# Swapping residues in an antibody against a Brassica SUMO

The target is the small ubiquitin-related modifier (SUMO) from Brassica.

Target sequence: MVSSSTTISVSCASKKSRSPKPQKKITVKVKTQQGGEEDVYKLGYGTHLNKLMQAYCTKRNLDEGTVRFIFGKKQLKPRSTPAQLKMKEGDVIDIVTDQDGA

Starting antibody Fv, with heavy chain (HC) and light chain (LC) each numbered sequentially: VH: EVQLVQSGAEVKKPGESLKISCKGSGYKSTKETIGWVRQMPGKGLEWMGDIDLDNSKTTYSEKFKVQVTISADKSISTAYLQWSSLKASDTAMYYCARVNILRGGGPFLLPDYWGQGTLVTVSS VL: DIVMTQTPLSLSVTPGQPASISCRSSQSLKNSLGDNMLHWYLQKPGQSPQLLIYKAEYQRSGVPDRFSGSGSGTDFTLKISRVEAEDVGVYYCSQGLKYPITFGQGTKVEIK

This is the structural model for those sequences.
């Protein structure tokens, strides 16, 4: 069977105060437009999506600021939360990377 | 992780030449731009210019264009800031910074990593 | 050149209280994609400037959540929800839309 080993639990590694109340968590997928690898993130429904963006750039060794995140055909706002965007389990965020001018 | 290491502090007399360096490591691309920023004692930040390490193309602030020369040695990932004849008014802290330049649909300039600074003191 | 104007130029804050810094640009900082090319830096005493917020609202990795940026076009704000002693230093806004890169005058934040 094909292994799917890229599930990453992003608790945002925040040392605390991510509001430890029993917040609903969801799984969100991040895919490039070229296809290929799919990254999977588990995060709190009240977590700022900027945390997911940071985790993605770290995982993929990309400079912050070089990647645009698209959800629902609109560029994702970094302080938006899954709750505010009414995201559902398994929703997909698309990635667009900037091209170098070289 | 990108890191920028600058050459050490300098104490000079007016009229002397000086070349200070900024060596980078941990780059994620072969095309990096390094900028220089001046901070006079007790003052704010002033962008002086930058250089593309790959092709040595420079962009200068008009204020600094005739006062300094920016150069690079891409074989050692190093940018330089150079004076042919220092003045007492050149006394300042000089920072280098990697300028992240994004071109996907519009210009975007982001000094995102900074060196530790090089203090240059010019006094008689 | 795009002129960047910060207010206030100095802030004295009781620990645990919020702080707010305003930055205004002489022209819009929106690029063709709608991103606001405004960045915030903190220079702690004796240290290099460090990037806190890029593109007006994106928090850089490793920056505490108490820092947030907002604004669009020509008016921008940096907020510190609960100032801590380690937040002391000079805050600069900067525009990255056009050469020459320009900075605000700085806002000195200190604890009273």

Every structure and binding effect described here is predicted by computation, not measured.

## 1. HC R103H + LC R60N

The starting design serves as the current lead. Its HC Arg103, in CDR-H3, rests against target Gly101, while LC Arg60, in CDR-L2, grazes target Gln54 and Glu64. Swapping them for histidine and asparagine is predicted to be strongly deleterious.

The mutant cannot be placed reliably on the target. Both swaps remove positive charge facing a rather acidic surface, which may matter, but their effects cannot be separated.

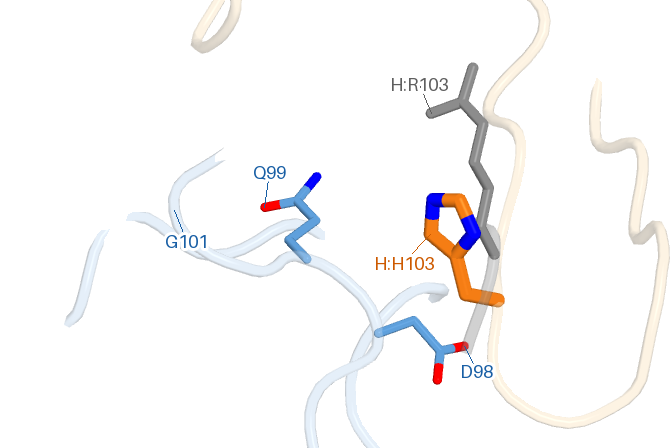
HC R103H beside target Asp98, Gln99 and Gly101, with the old side chain gray, the new one orange and target residues blue. Each close-up shows one of several predicted models, with close polar atoms joined by dashes; the discussion ignores those that don't recur across predictions.

## 2. HC N100D + LC K55S

HC Asn100 in CDR-H3 lightly touches target Asp63, Glu64 and Thr66, and LC Lys55 in CDR-L2 brushes target Gly65. Changing them to aspartate and serine is expected to reduce affinity sharply.

No dependable binding geometry emerges. Repulsion is a plausible cause, since the mutant puts an acid beside two target acids while also giving up a lysine.

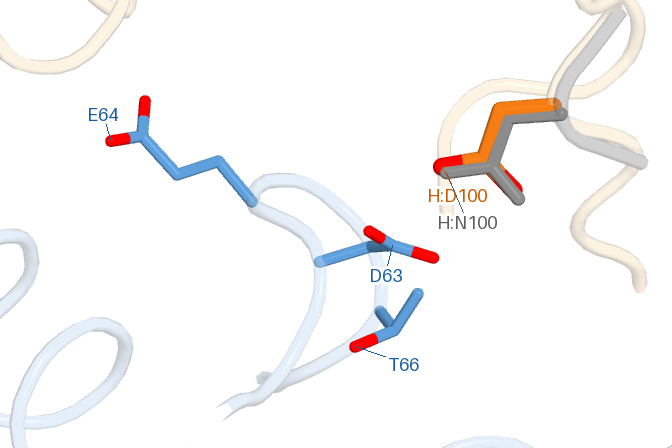
HC N100D, overlaid on the earlier design's pose, near target Asp63, Glu64 and Thr66.

## 3. HC R98N + LC Y58W

HC Arg98 in CDR-H3 forms a salt bridge with target Asp63. LC Tyr58 in CDR-L2 lies against target Met53 and Pro78 and hydrogen-bonds to Gln75. Asparagine and tryptophan in their places are predicted to destabilize the complex greatly.

HC Asn98 makes no lasting contact. LC Trp58 covers target Met53, Leu76 and Pro78 but lacks the hydrogen bond. Elsewhere, LC Arg60 gains a salt bridge to target Glu64, while HC Lys28 loses its own to target Asp63 and CDR-L2 loosens at target Asn50 and Gln54. The lost polar contacts probably outweigh the gains.

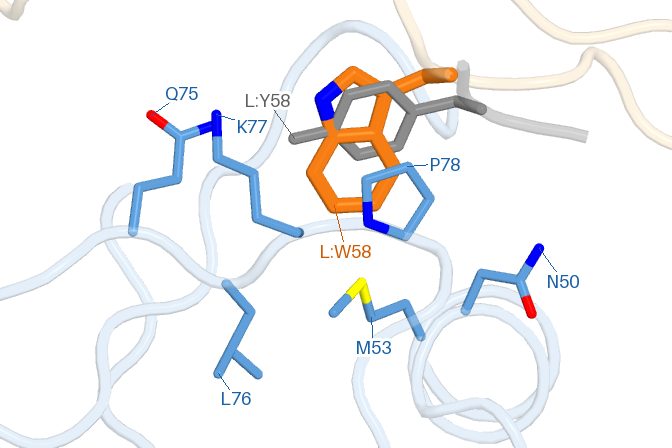
LC Y58W among target Asn50, Met53, Gln75, Leu76, Lys77 and Pro78.

## 4. HC K28Q + HC R103Q + LC K55Q + LC Y58W

HC Lys28 in CDR-H1 leans on target Asn61 and Leu62 and pairs with Asp63. It becomes glutamine, as do HC Arg103, by target Gly101, and LC Lys55, by target Gly65. LC Tyr58, on target Met53 and Pro78, again becomes tryptophan. The set is predicted to be highly deleterious.

The modelled complex is too uncertain to read. Losing three positive charges may weaken attraction to the target, and the tryptophan may also contribute.

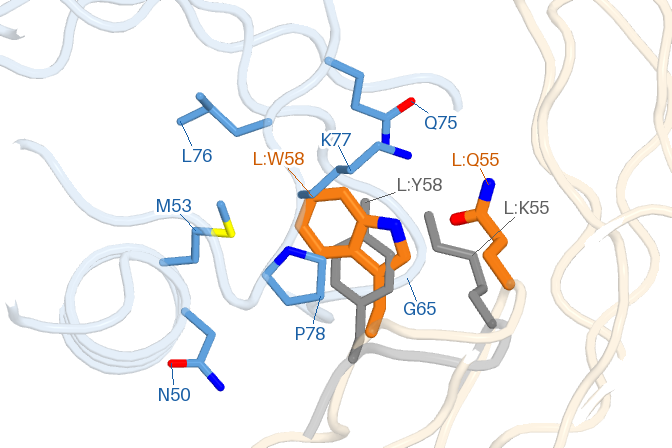
LC Y58W + LC K55Q with nearby target residues, including Met53, Gly65, Gln75 and Pro78.

## 5. HC S29F + HC R103G

HC Ser29 in CDR-H1, which has no consistent target partner, becomes phenylalanine. HC Arg103, against target Gly101, becomes glycine. This mutant is expected to reduce affinity by a wide margin.

It has no trustworthy docked position, so contacts offer no explanation. A bulky ring could disturb CDR-H1, or glycine could loosen CDR-H3 in this sequence context.

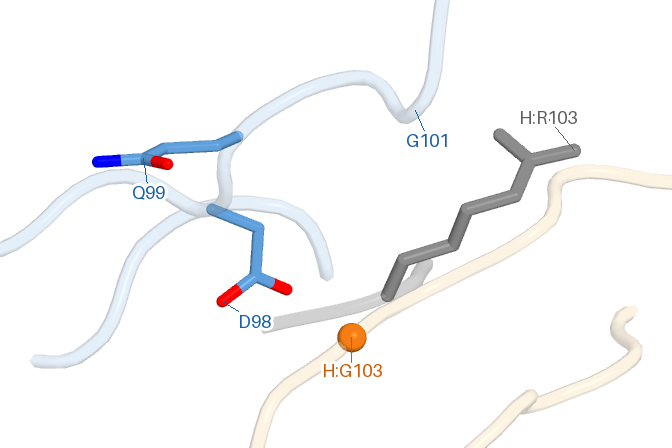
HC R103G, superimposed on the earlier design's pose, near target Asp98, Gln99 and Gly101.

## 6. LC D35L

LC Asp35 in CDR-L1 hydrogen-bonds to target Gln75. Leucine, similarly branched but nonpolar, is predicted to destabilize the complex.

LC Leu35 only skims target Arg68 and Gln75. LC Tyr58 also loses its hydrogen bond to target Gln75, and HC Lys28 slips off target Leu62. This single swap suggests that the aspartate supports a small polar network, which a hydrocarbon side chain cannot join.

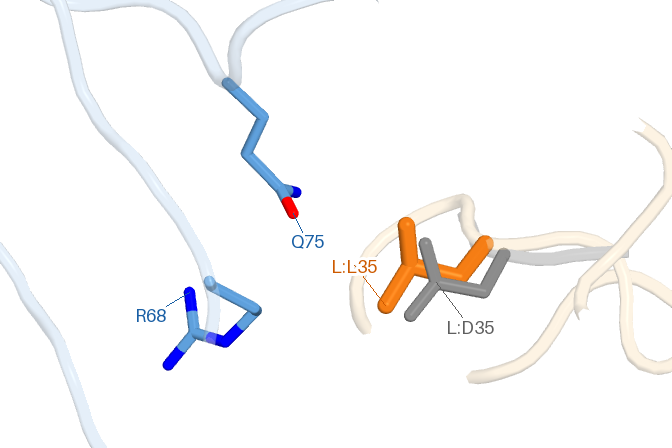
LC D35L next to target Arg68 and Gln75.

## 7. HC K28Y + HC N100T + HC R103N + LC Y58G

These swaps alter HC Lys28 and HC Asn100, both at target Asp63, along with HC Arg103 at target Gly101 and LC Tyr58 at target Met53, Gln75 and Pro78. Together they are predicted to be severely deleterious.

How this mutant would sit on the target is unclear. Glycine removes the whole tyrosine ring, a likely cost, though the heavy-chain swaps could share the blame.

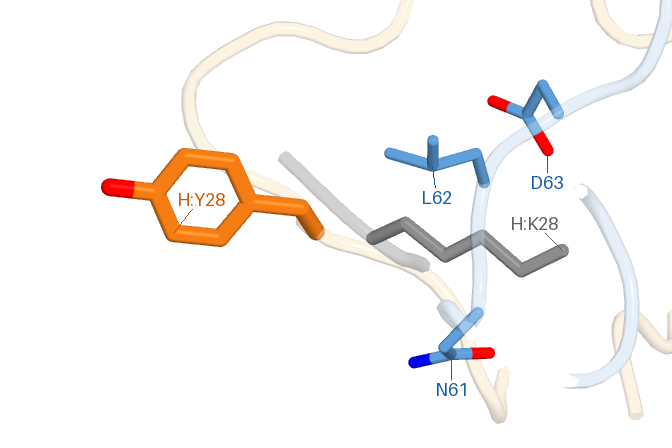
HC K28Y, laid over the earlier design's pose, beside target Asn61, Leu62 and Asp63.

## 8. HC G104Y + LC S61H

HC Gly104 in CDR-H3 just reaches target Asp98 and Gln99. LC Ser61 in CDR-L2 sits against target Gln54 and makes a backbone hydrogen bond with Glu64. Enlarging them to tyrosine and histidine is expected to reduce affinity.

Yet HC Tyr104 packs against target Arg68, Val96 and Asp98, adding a backbone hydrogen bond to the last, and LC His61 keeps the serine's contacts. The contacts do not explain the result, and a busier interface is evidently not always favored.

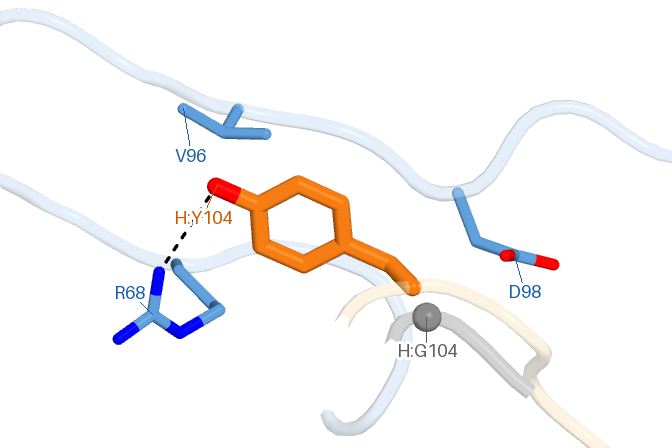
HC G104Y with target Arg68, Val96 and Asp98.

## 9. HC R98F + LC L33E + LC Q59I + LC S61V

HC Arg98 pairs with target Asp63, and LC Leu33 in CDR-L1 rests on target Arg68. In CDR-L2, LC Gln59 hydrogen-bonds to target Asn50, Lys51 and Gln54, and LC Ser61 meets target Gln54 and Glu64. Replacing all four is predicted to destabilize the complex severely.

No convincing arrangement is found. Three polar side chains turn hydrophobic opposite polar partners, which is probably a poor match.

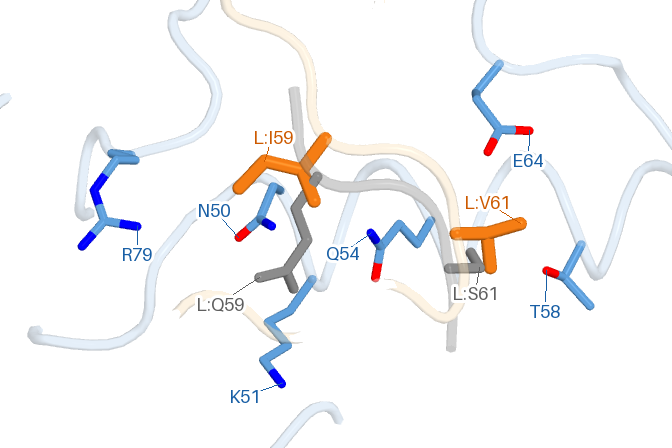
LC Q59I + LC S61V near target Asn50, Lys51, Gln54, Thr58, Glu64 and Arg79.

## 10. HC E32R

HC Glu32 in CDR-H1 has no stable contact with the target. Reversing its charge with arginine is predicted to be beneficial, and this mutant becomes the current lead.

HC Arg32 makes no stable contact either, and HC Lys28 even loses its packing with target Leu62 and its salt bridge to Asp63. Direct contacts therefore do not account for the gain. Longer-range electrostatics might, as a positive residue should suit the target's acidic Asp63 and Glu64 better than a negative one.

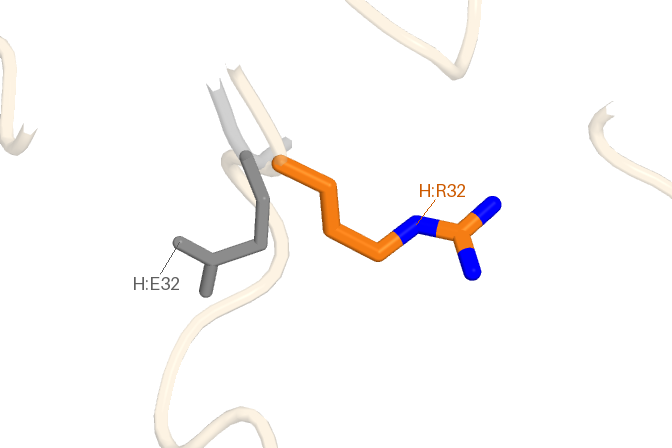
HC E32R, with no target residue near enough to draw.

## 11. HC R98Q + LC K55S

In the current lead, HC Arg98 still pairs with target Asp63, and LC Lys55 grazes target Gly65 and Val67. Glutamine and serine here are expected to reduce affinity substantially.

HC Gln98 keeps only a hydrogen bond to target Asp63, and LC Ser55 falls out of contact. HC Asn100 engages target Asp63 and the Glu64 backbone, and HC Lys28 returns to target Leu62. These additions apparently cannot make up for removing two long, positive side chains.

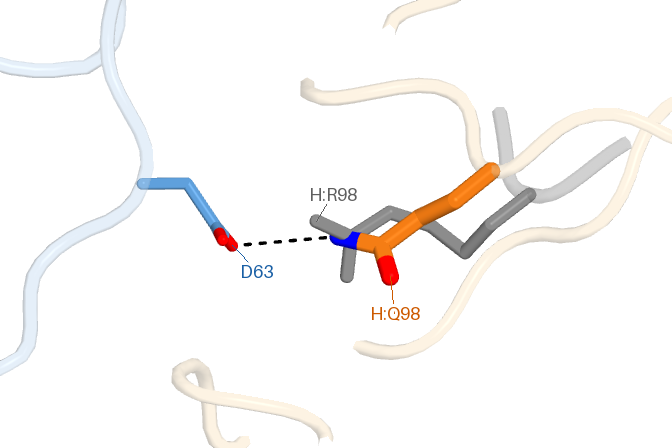
HC R98Q facing target Asp63.

## 12. HC N100T + HC R103Y + LC Y54L + LC R60S

HC Asn100 and LC Arg60 both brush target Glu64, and HC Arg103 now has a backbone hydrogen bond to target Asp98. LC Tyr54, a framework residue, lies across target Glu64 and Gly65. The four swaps are predicted to be very deleterious.

The mutant's placement is unreliable. Leucine may be a poor substitute for a flat ring against the target loop, but that swap is not isolated.

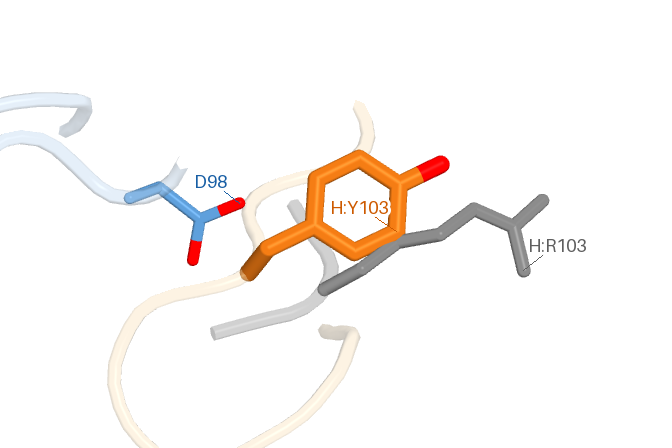
HC R103Y, mapped onto the earlier design's pose, beside target Asp98.

## 13. HC G104I + LC Y58M

HC Gly104 lightly touches target Asp98 and Ala102, while LC Tyr58 holds target Met53, Gln75 and Pro78. Isoleucine and methionine are predicted to destabilize the complex markedly.

HC Ile104 settles against target Asp98, but LC Met58 retains only the packing with target Pro78. A flexible chain probably cannot replace both tyrosine's ring and its hydroxyl. Losing the glycine may cost something too, as mutant 8 also replaces it.

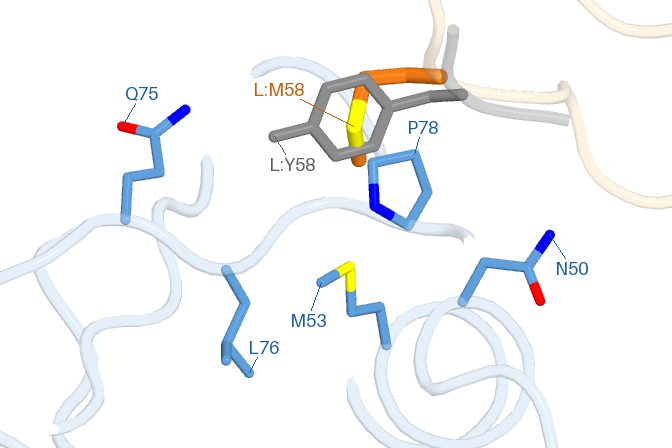
LC Y58M among target Asn50, Met53, Gln75, Leu76 and Pro78.

## 14. HC Y113L + LC R60N

HC Tyr113, at the end of CDR-H3, skims target Asp63, and LC Arg60 skims target Gln54 and Glu64. Swapping in leucine and asparagine is expected to reduce affinity greatly.

No binding mode can be assigned with confidence, and such faint original contacts explain little. These residues may support loop shape, or the arginine may contribute through its charge.

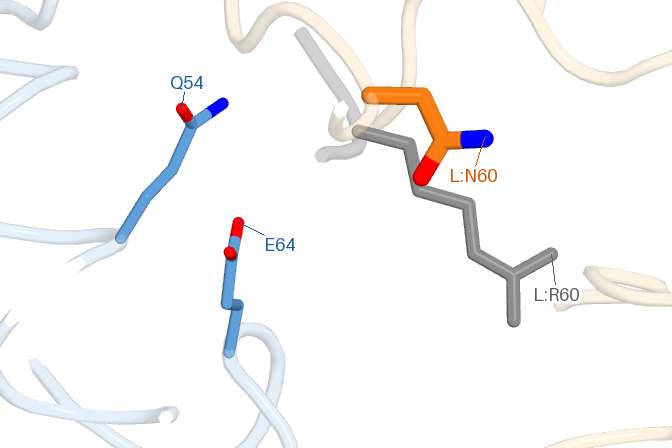
LC R60N near target Gln54 and Glu64.

## 15. HC L102I

HC Leu102 in CDR-H3 packs against target Thr66 and Asp98. Its isomer isoleucine is predicted to be neutral, and the current lead keeps leucine.

HC Ile102 has the same partners. HC Phe108 gains contact with target Gly65, while LC Asp35 loses a salt bridge that it makes to target Arg68 in the current lead. The site seems to accept either branching pattern.

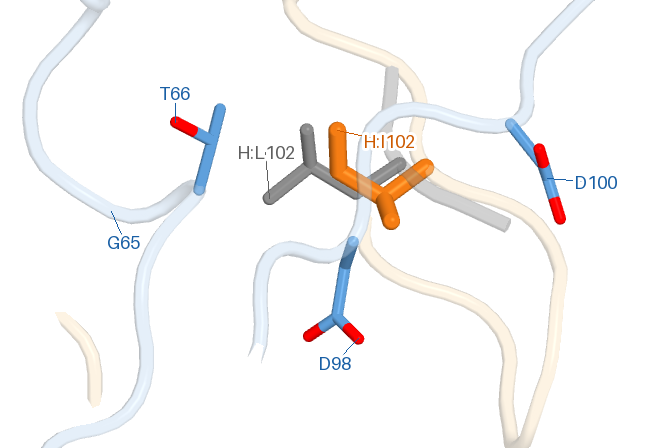
HC L102I with target Gly65, Thr66, Asp98 and Asp100.

## 16. HC T33Y + LC Q59E

HC Thr33 in CDR-H1 has no regular target contact, and LC Gln59 makes backbone hydrogen bonds with target Asn50 and Gln54. Tyrosine and glutamate are predicted to stabilize the complex, so both join HC E32R in the current lead.

LC Glu59 keeps the backbone bonds and adds a hydrogen bond to target Asn50 and a salt bridge to Arg79. HC Tyr33 remains without a steady partner. The antibody also shifts, bringing HC Arg32 into a salt bridge with target Asp63 and letting HC Asn100 pack and hydrogen-bond there. HC Lys28 leaves target Asn61, and LC Asp35 loses its bridge to target Arg68. Better charge matching is a plausible reason, though neither swap can be credited alone.

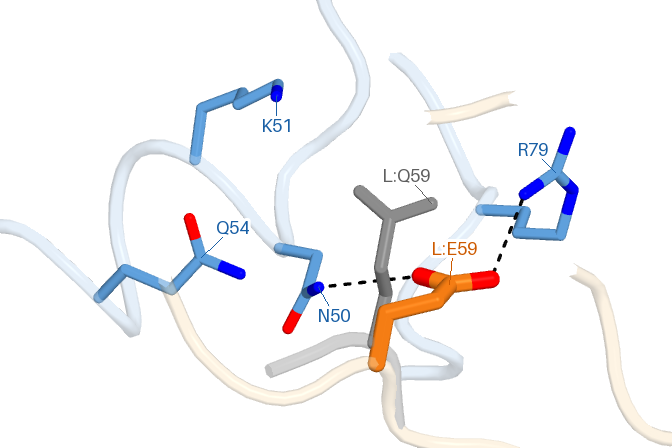
LC Q59E beside target Asn50, Lys51, Gln54 and Arg79.

## 17. HC L53P

HC Leu53 in CDR-H2 makes no sustained target contact. Proline is predicted to be neutral here, leaving the current lead unchanged.

HC Pro53 is likewise out of contact. HC Arg32 gains a hydrogen bond to target Gln99, while HC Asn100 loses its bond to target Asp63, perhaps an even trade.

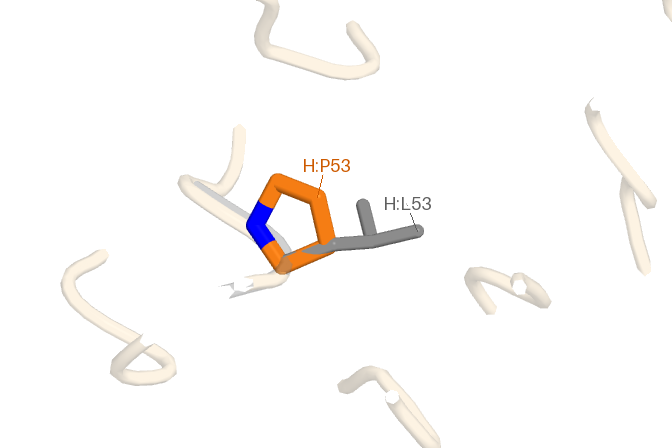
HC L53P, with no target residue within drawing distance.

## 18. HC L53P + HC N100L + HC R103G + HC D112N

The proline swap returns alongside three in CDR-H3. HC Asn100 hydrogen-bonds to target Asp63 and packs against it and Thr66. HC Arg103 rests on target Asp98, and HC Asp112 holds a negative charge close to target Asp63. The combination is expected to enhance affinity and becomes the current lead.

HC Leu100 packs against target Asp63, HC Gly103 only grazes target Asp98, and HC Pro53 stays clear. HC Asn112 touches target Asp63 lightly, now without a like charge. Relief of that repulsion is an appealing explanation, but only the proline has been tested separately. HC R103G also appears in mutant 5, a reminder that a group's outcome need not apply to each member.

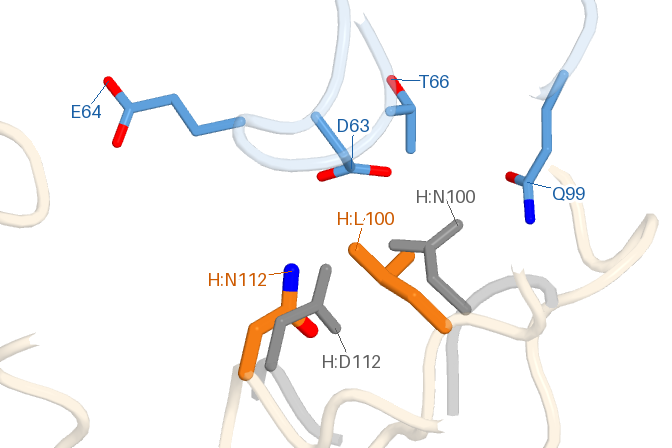
HC N100L + HC D112N near target Asp63, Glu64, Thr66 and Gln99.

## The resulting design

Mutant 18 is the best overall and is predicted to stabilize the complex greatly relative to the start. It carries HC E32R + HC T33Y + HC L53P + HC N100L + HC R103G + HC D112N + LC Q59E, and its interface is modelled with confidence.

Final sequence: VH: EVQLVQSGAEVKKPGESLKISCKGSGYKSTKRYIGWVRQMPGKGLEWMGDIDPDNSKTTYSEKFKVQVTISADKSISTAYLQWSSLKASDTAMYYCARVLILGGGGPFLLPNYWGQGTLVTVSS VL: DIVMTQTPLSLSVTPGQPASISCRSSQSLKNSLGDNMLHWYLQKPGQSPQLLIYKAEYERSGVPDRFSGSGSGTDFTLKISRVEAEDVGVYYCSQGLKYPITFGQGTKVEIK

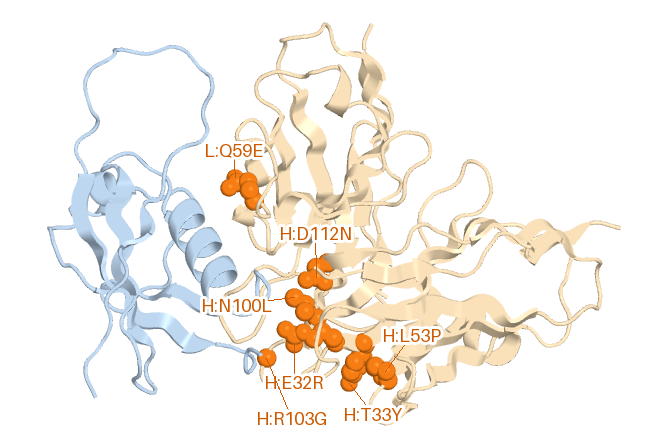
The whole final complex, with the target pale blue, the binder pale orange and side chains that differ from the start as orange spheres.

## What this target wants from a binder

The predictions favor positive charge around target Asp63, supplied by arginines at HC 32 and HC 98, with uncharged neighbors at HC 100 and HC 112. Further along that target loop, the LC Tyr54 ring covers target Glu64 and Gly65, LC Lys55 hydrogen-bonds to the target Gly65 backbone, and leucine or isoleucine at HC 102 packs against target Thr66.

CDR-L2 carries much of the remaining interface. Tyrosine is favored at LC 58, where it packs against target Met53 and Pro78 and hydrogen-bonds to Gln75 and the Leu76 backbone. LC Glu59 and LC Ser61 provide backbone hydrogen bonds, with the glutamate also bonding to target Asn50. Acids have a place on this side: LC Asp35 bonds to target Gln75, and framework LC Asp65 pairs with target Lys51.

The predictions disfavor leucine at LC 35 and, less directly, acids near target Asp63 and bulk at HC 104. Every mutant replacing HC Arg98, LC Lys55, LC Tyr58 or LC Arg60 is predicted to be strongly deleterious. Those swaps always come with others, so keeping these residues is a cautious reading of the predictions, not a proven requirement.